Student: The target is a protein adenylyltransferase.

Target sequence: MKRNLKDIHNNRYIRMSKTKSHIDIPEKKIAEFCKKWKIREFSLFGSVLREDFHPDSDIDVLVTFSEDAKHTLFDLVHMENELKEIFGREVDIVSRRGIESSRNYIRRNAIINSAEAVYAA

Starting minibinder sequence: MEPKEFVQEIEEDVRELIESGKLPDFISAYFLKNVLKPILRFVEERDPEKAKKVEEAYDKVFPGLTAYDPEVSAEKFFELFEEMKKAL

Here is the predicted structure of the unmutated complex.
Amino acid sequence: MKRNLKDIHNNRYIRMSKTKSHIDIPEKKIAEFCKKWKIREFSLFGSVLREDFHPDSDIDVLVTFSEDAKHTLFDLVHMENELKEIFGREVDIVSRRGIESSRNYIRRNAIINSAEAVYAA
Amino acid sequence: MEPKEFVQEIEEDVRELIESGKLPDFISAYFLKNVLKPILRFVEERDPEKAKKVEEAYDKVFPGLTAYDPEVSAEKFFELFEEMKKAL
């Protein structure tokens, strides 16, 4: 009981950081990917950070590109294919610039407020 | 199924969504990306050289369009379908 109470307090703080991701994060591969594609910040959001994450769930990723990046939509498709190889699951990329211009402010705020950074340049 | 036929089926699905009012007559970059991904995968799996031509068709229709541009017209989107079908 004493150990559980202390673990609960410490685990709430640590677990909020740890339970926000239900997958292994290959940090070296992610850093290499971000450098290749001119990504300043790579964050997870959505079900991968929640208890409703399933084996079939997609991984939702919020990315901030450098200001001078000029990626096409096919570049995004290639990025998602590369991330699928890295994570072993379907990946859906949302750009920060794209979501910040979204008219759906509820979705925009939910994503921005819940995203947890994995890589920052 | 042949790559041209696959693209044709997706085009028909998009047209129906627009005609039923479920999509506007302008297309978000996010929706376009999610249409292009299965097309690229299907074509690349069967004929990688034609996958390059699909990307060239995109560049022809959307010269200079970046992933940050929010919308394209439905007219340009259907022009893209036509150029992809010509390449396949």

Tutor: All structures and binding effects here are model predictions, so experiments might show something different.

Student: What does the binder substitution Y58T do?

Tutor: It is predicted to diminish binding. In the starting design, our reference, Y58 on helix 3 rests against the target's T72, L73 and F74 and hydrogen-bonds to the L73 backbone. Threonine may be too short to cover that patch, though the mutant cannot be placed reliably enough to tell.

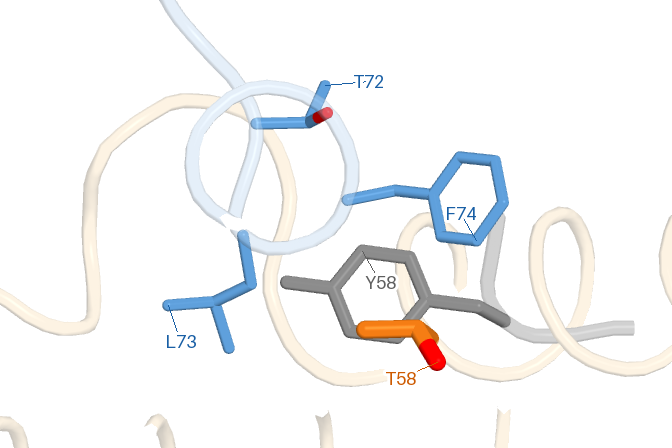
Y58T beside target T72, L73 and F74, with the old side chain gray, the new one orange and target residues blue. Dashes in these pictures mark polar contacts in a single prediction; the text goes by what most predictions agree on, which may be fewer bonds.

Student: What about V54R, on the same helix?

Tutor: This one is predicted to diminish binding sharply. The binder's V54 touches the ring of target F74. There is no dependable model of the mutant complex, but a long, charged side chain plausibly sits badly beside that nonpolar ring.

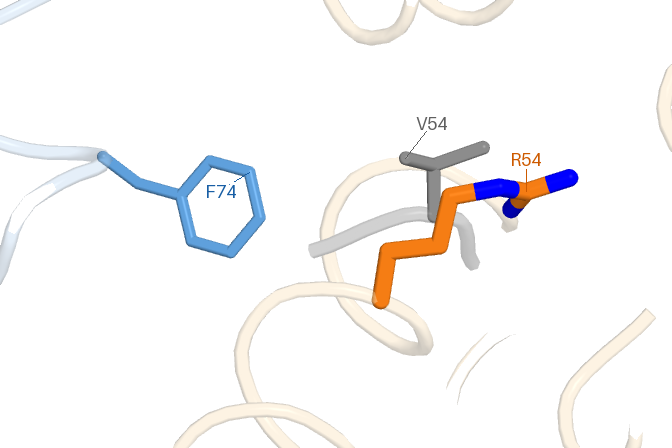
V54R next to target F74.

Student: And L36M, on helix 2?

Tutor: Predicted binding is about unchanged, so the reference stays. Leucine contacts target F74, whereas methionine leans toward target L73. Elsewhere, binder F26 gains contact with target R103, while binder E55 and Y58 lose their hydrogen bonds. A flexible, nonpolar side chain of similar size seems an acceptable stand-in.

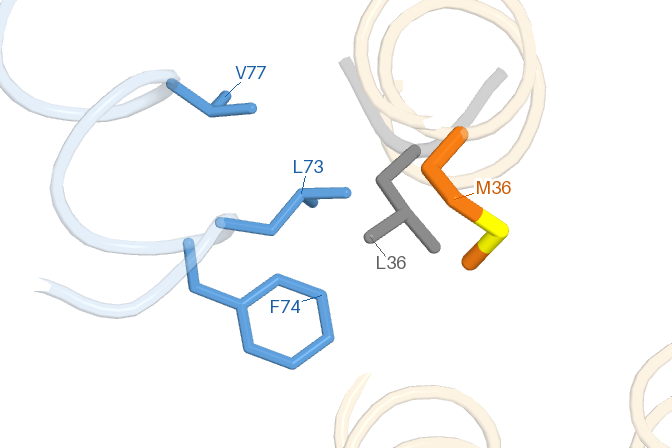
L36M with target L73, F74 and V77.

Student: How does L36V compare with the reference?

Tutor: Valine is predicted to diminish binding greatly. The mutant's position on the target is uncertain, so I can only infer why. Valine is shorter than leucine or methionine and branches close to the backbone, so it may fall short of target F74 and suit the helix less well.

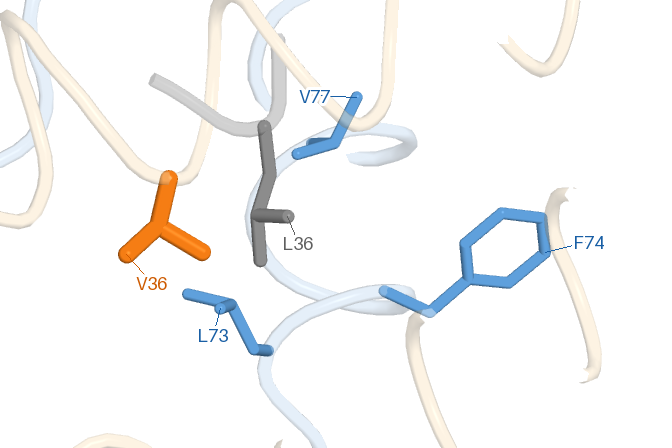
L36V near target L73, F74 and V77.

Student: What happens with Y68F, in the binder's loop?

Tutor: It leaves predicted binding much the same and is not adopted. Like tyrosine, phenylalanine lies against target F65, A69 and R97, and it also touches S95. The tyrosine hydroxyl appears to add little here.

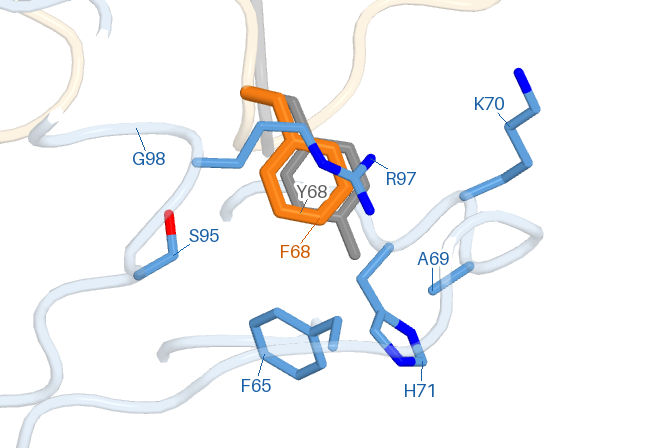
Y68F among target F65, A69, S95 and R97.

Student: Suppose Y58F and E71L come together?

Tutor: The pair is predicted to diminish binding. Binder F58 still meets target L73 and F74, but loses the contact with T72 and the hydrogen bond to the L73 backbone. On the binder's strand 2, L71 gives up the salt bridge to target R103 and finds no lasting partner. Either substitution, or both, could be responsible.

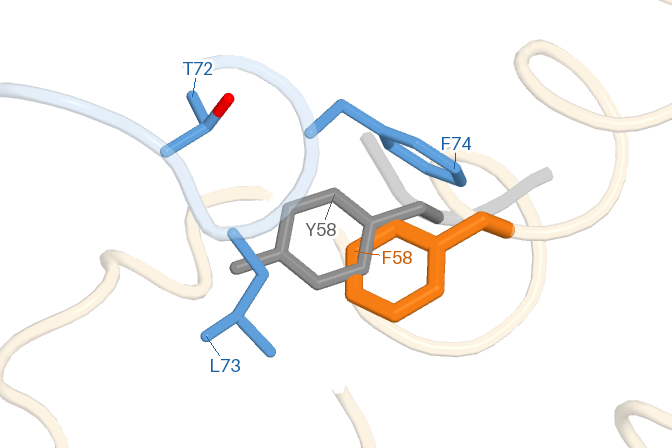
Y58F against target T72, L73 and F74.

Student: What does Y68D do?

Tutor: It is predicted to boost binding greatly, and this mutant becomes the reference. The ring's contacts with target F65 and A69 disappear, but aspartate forms a salt bridge with target R97 and a hydrogen bond with S95. Binder F26 also comes against target R103. Apparently this site rewards a partner for its positive charge and its hydroxyl more than it rewards aromatic cover.

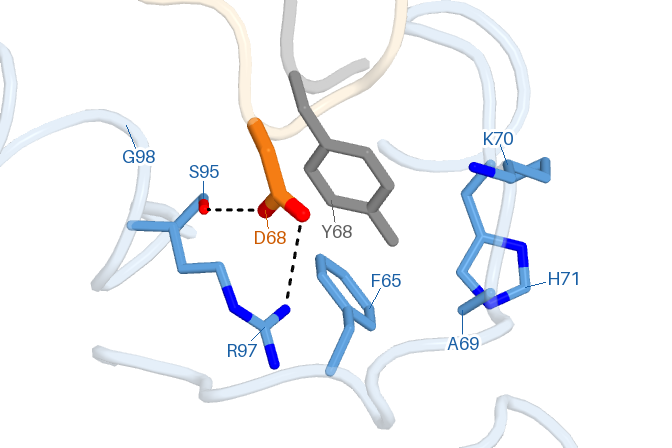
Y68D with target F65, A69, S95 and R97.

Student: With D68 in place, how does A29W fare?

Tutor: Tryptophan is predicted to diminish binding. The small A29 on helix 2 touches target L73, and the large ring extends to T72 and L76 as well. Those added contacts do not explain the decline, though the bulk may be awkward to accommodate.

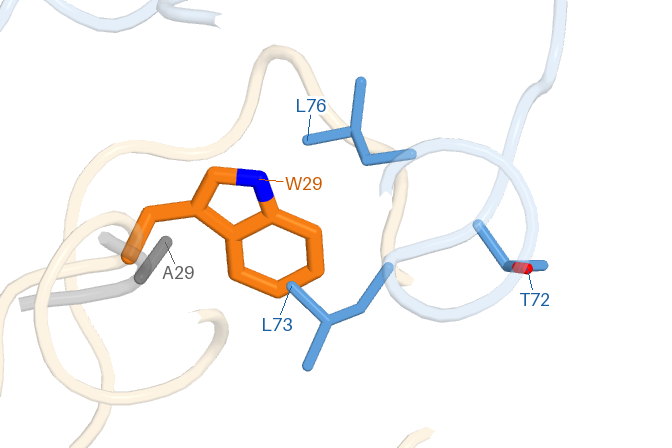
A29W beside target T72, L73 and L76.

Student: And L36Y?

Tutor: That substitution is also predicted to diminish binding. Tyrosine meets target F74 just as leucine does, so the contacts offer no clear cause. Perhaps a rigid ring with a polar tip fits this nonpolar spot less comfortably.

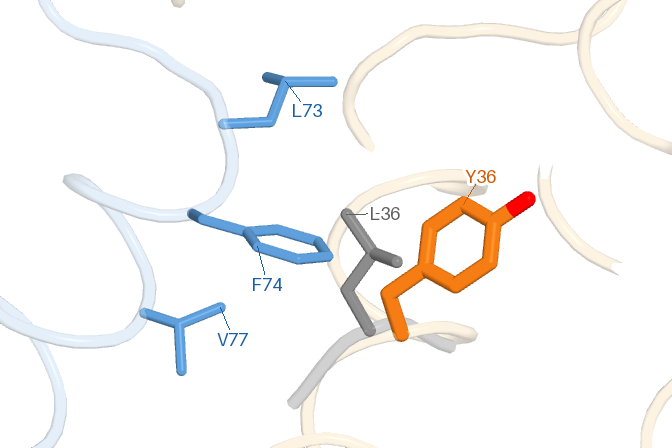
L36Y facing target L73, F74 and V77.

Student: Back in the loop, what about D68P?

Tutor: It is predicted to diminish binding severely. Proline touches target S95, R97 and G98, but cannot make aspartate's salt bridge or hydrogen bond. Binder K37 and Y58 also lose their hydrogen bonds to the target backbone. The missing polar pairing probably matters, and proline may constrain the loop too.

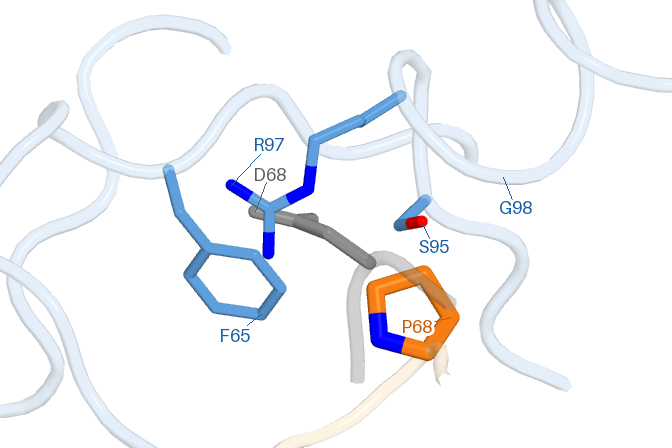
D68P near target S95, R97 and G98.

Student: What is the result for L36W?

Tutor: Tryptophan here is predicted to diminish binding by a wide margin. It still reaches target F74, but binder V54 loses touch with that ring, and binder L40 with target V77. This suggests that an oversized residue pushes its neighbours off the patch. Position 36 seems to need roughly leucine's size and shape.

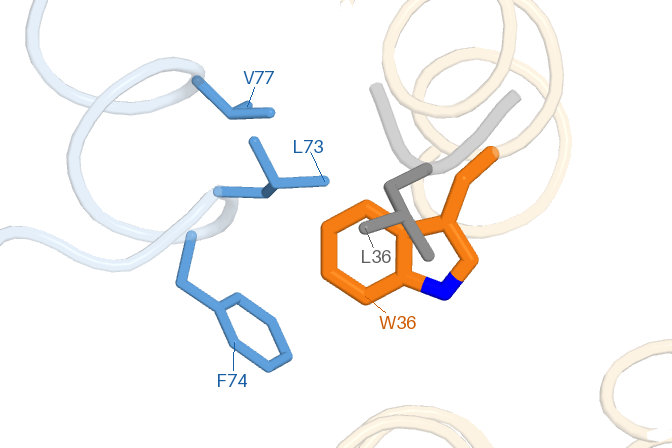
L36W alongside target L73, F74 and V77.

Student: How about K37N combined with D68P?

Tutor: Together they are predicted to diminish binding steeply. In the reference, K37 on helix 2 touches target V77, forms salt bridges with E80 and E90, and hydrogen-bonds to the V91 backbone. Asparagine lacks that reach and charge. However, the mutant has no trustworthy bound arrangement, and D68P is very costly alone, so the share due to K37N is unknown.

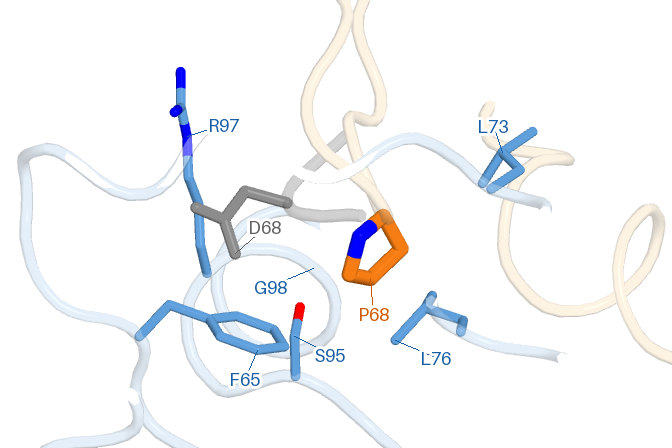
D68P with target F65, S95, R97 and G98.

Student: What does A29R do?

Tutor: Arginine is predicted to diminish binding greatly. It trades alanine's contact with target L73 for salt bridges to target D60 and D92 and a hydrogen bond to the I93 backbone. Meanwhile, binder Y30 loses its hold on target D92, and binder L32 gains new neighbours. As with tryptophan, a large residue here may disturb the fit by more than its new contacts repay.

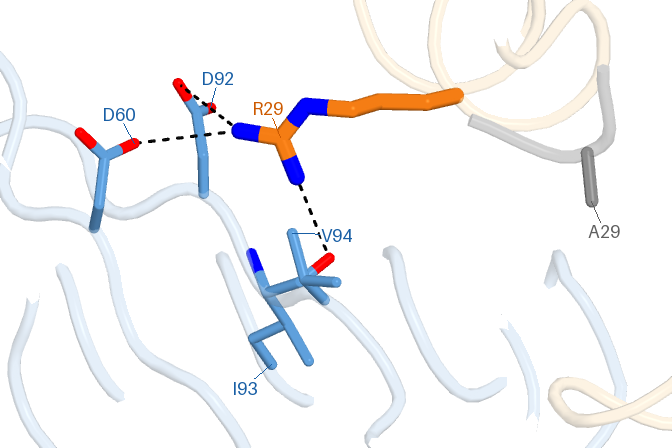
A29R near target D60, D92 and I93, with the old binder overlaid on the new pose.

Student: And E55M, on helix 3?

Tutor: There is little predicted change in binding, and E55 stays. Methionine keeps the contact with target F74 but drops the hydrogen bond to H78, while binder K37 gains a salt bridge to target D92. That hydrogen bond is probably either minor or compensated for.

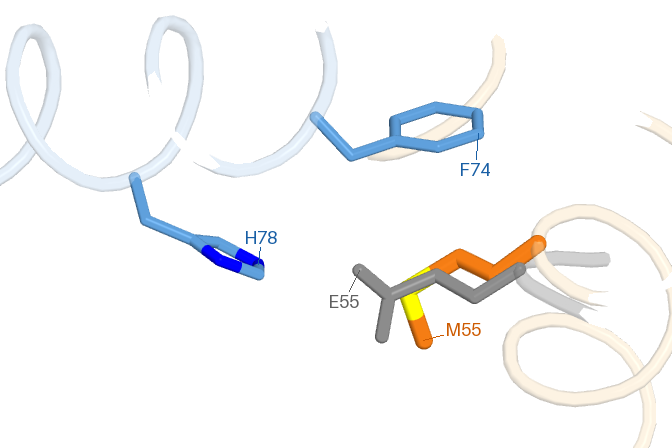
E55M beside target F74 and H78.

Student: What comes of K37R?

Tutor: It is predicted to boost binding, so R37 joins D68 in the reference. Arginine keeps the contacts with target V77, E80 and the V91 backbone, and pairs with D92 in place of E90. Its broad, charged tip may span these acidic residues better, even though binder F26 and T66 lose their contacts with target R103 and K70.

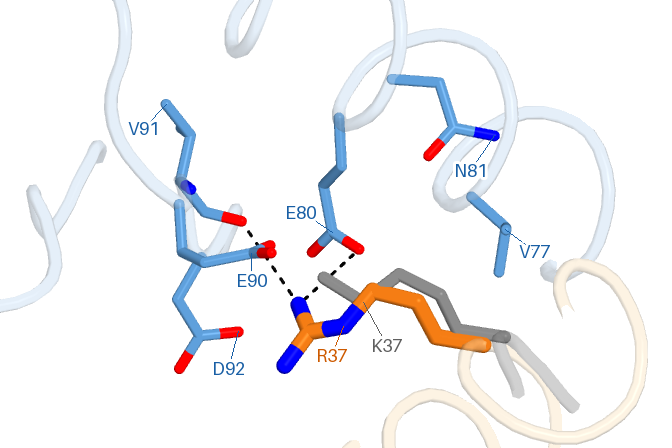
K37R among target V77, E80, E90, V91 and D92.

Student: What about Y30E together with V54L?

Tutor: This mutant is predicted to boost binding, and both substitutions pass into the reference. On helix 2, Y30 lies against target D92, V94 and R107 and hydrogen-bonds to D92, whereas E30 forms a salt bridge with R107. Binder L54 only grazes target F74, and binder R37 loses its hydrogen bond to the target backbone. The new charge pair is a plausible cause, but neither substitution appears alone, so neither can take the credit.

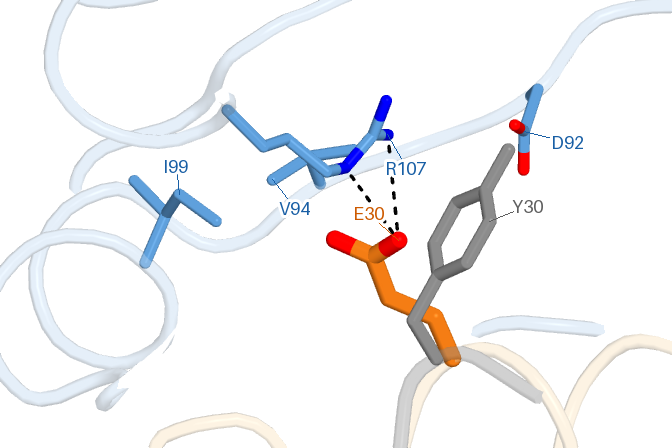
Y30E with target D92, V94 and R107.

Student: How does K33R fare?

Tutor: It is predicted to diminish binding sharply. K33 on helix 2 rests on target L76 and pairs with both E80 and D92. Arginine keeps L76 and E80 and adds V77 and a hydrogen bond to the I93 backbone, but loses the D92 salt bridge. Binder L32 also parts from target L73. Since the charge is unchanged, lysine's particular geometry seems to matter.

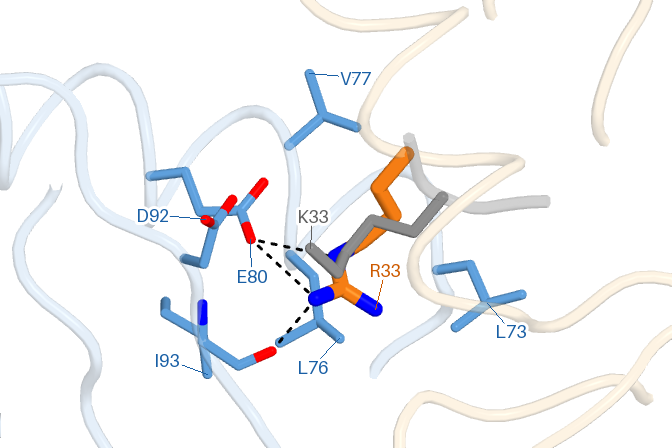
K33R amid target L76, V77, E80, D92 and I93.

Student: And E71R?

Tutor: Reversing that charge is predicted to diminish binding. Binder E71 forms a salt bridge with target R103, while arginine puts a positive charge near it. Repulsion in place of attraction is the likely reason, despite binder K33 gaining a hydrogen bond to the backbone of target I93.

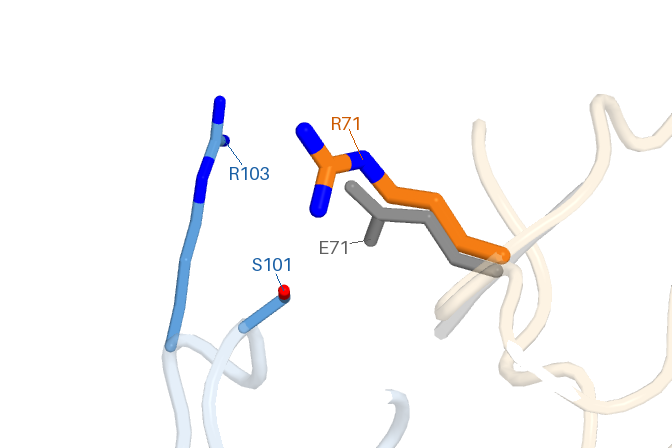
E71R next to target S101 and R103.

Student: Which design comes out best overall?

Tutor: The reference carrying Y30E, K37R, V54L and Y68D. Together, these substitutions are predicted to boost binding greatly over the start, and the interface is modelled with confidence.

Its sequence is: MEPKEFVQEIEEDVRELIESGKLPDFISAEFLKNVLRPILRFVEERDPEKAKKLEEAYDKVFPGLTADDPEVSAEKFFELFEEMKKAL

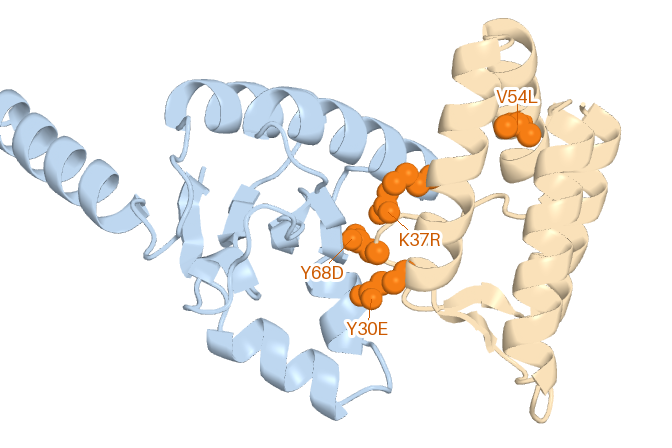
The whole final complex, with the target pale blue, the binder pale orange and the side chains that differ from the start as orange spheres.

Student: So what does this target want from a binder?

Tutor: The predictions favor a snug nonpolar surface over target L73, F74 and V77, supplied by binder A29, L32, L36, L40 and Y58. That means a small residue at 29, leucine or methionine at 36, and tyrosine at 58. Valine or leucine serves at 54, and position 55 accepts glutamate or methionine.

Around that patch, they favor complementary charges. Lysine at binder position 33 and arginine at 37 face target E80 and D92. Aspartate at binder position 68, the clearest single gain, pairs with target S95 and R97. Binder E71 meets target R103, and binder E30 meets target R107, though the evidence for E30 comes only alongside V54L.

They disfavor bulk at 29, valine or aromatic rings at 36, threonine at 58, proline at 68, and arginine at 33, 54 or 71. Extra contacts alone do not ensure better predicted binding: each side chain needs the size and charge that suit its site while leaving its neighbours' fit intact.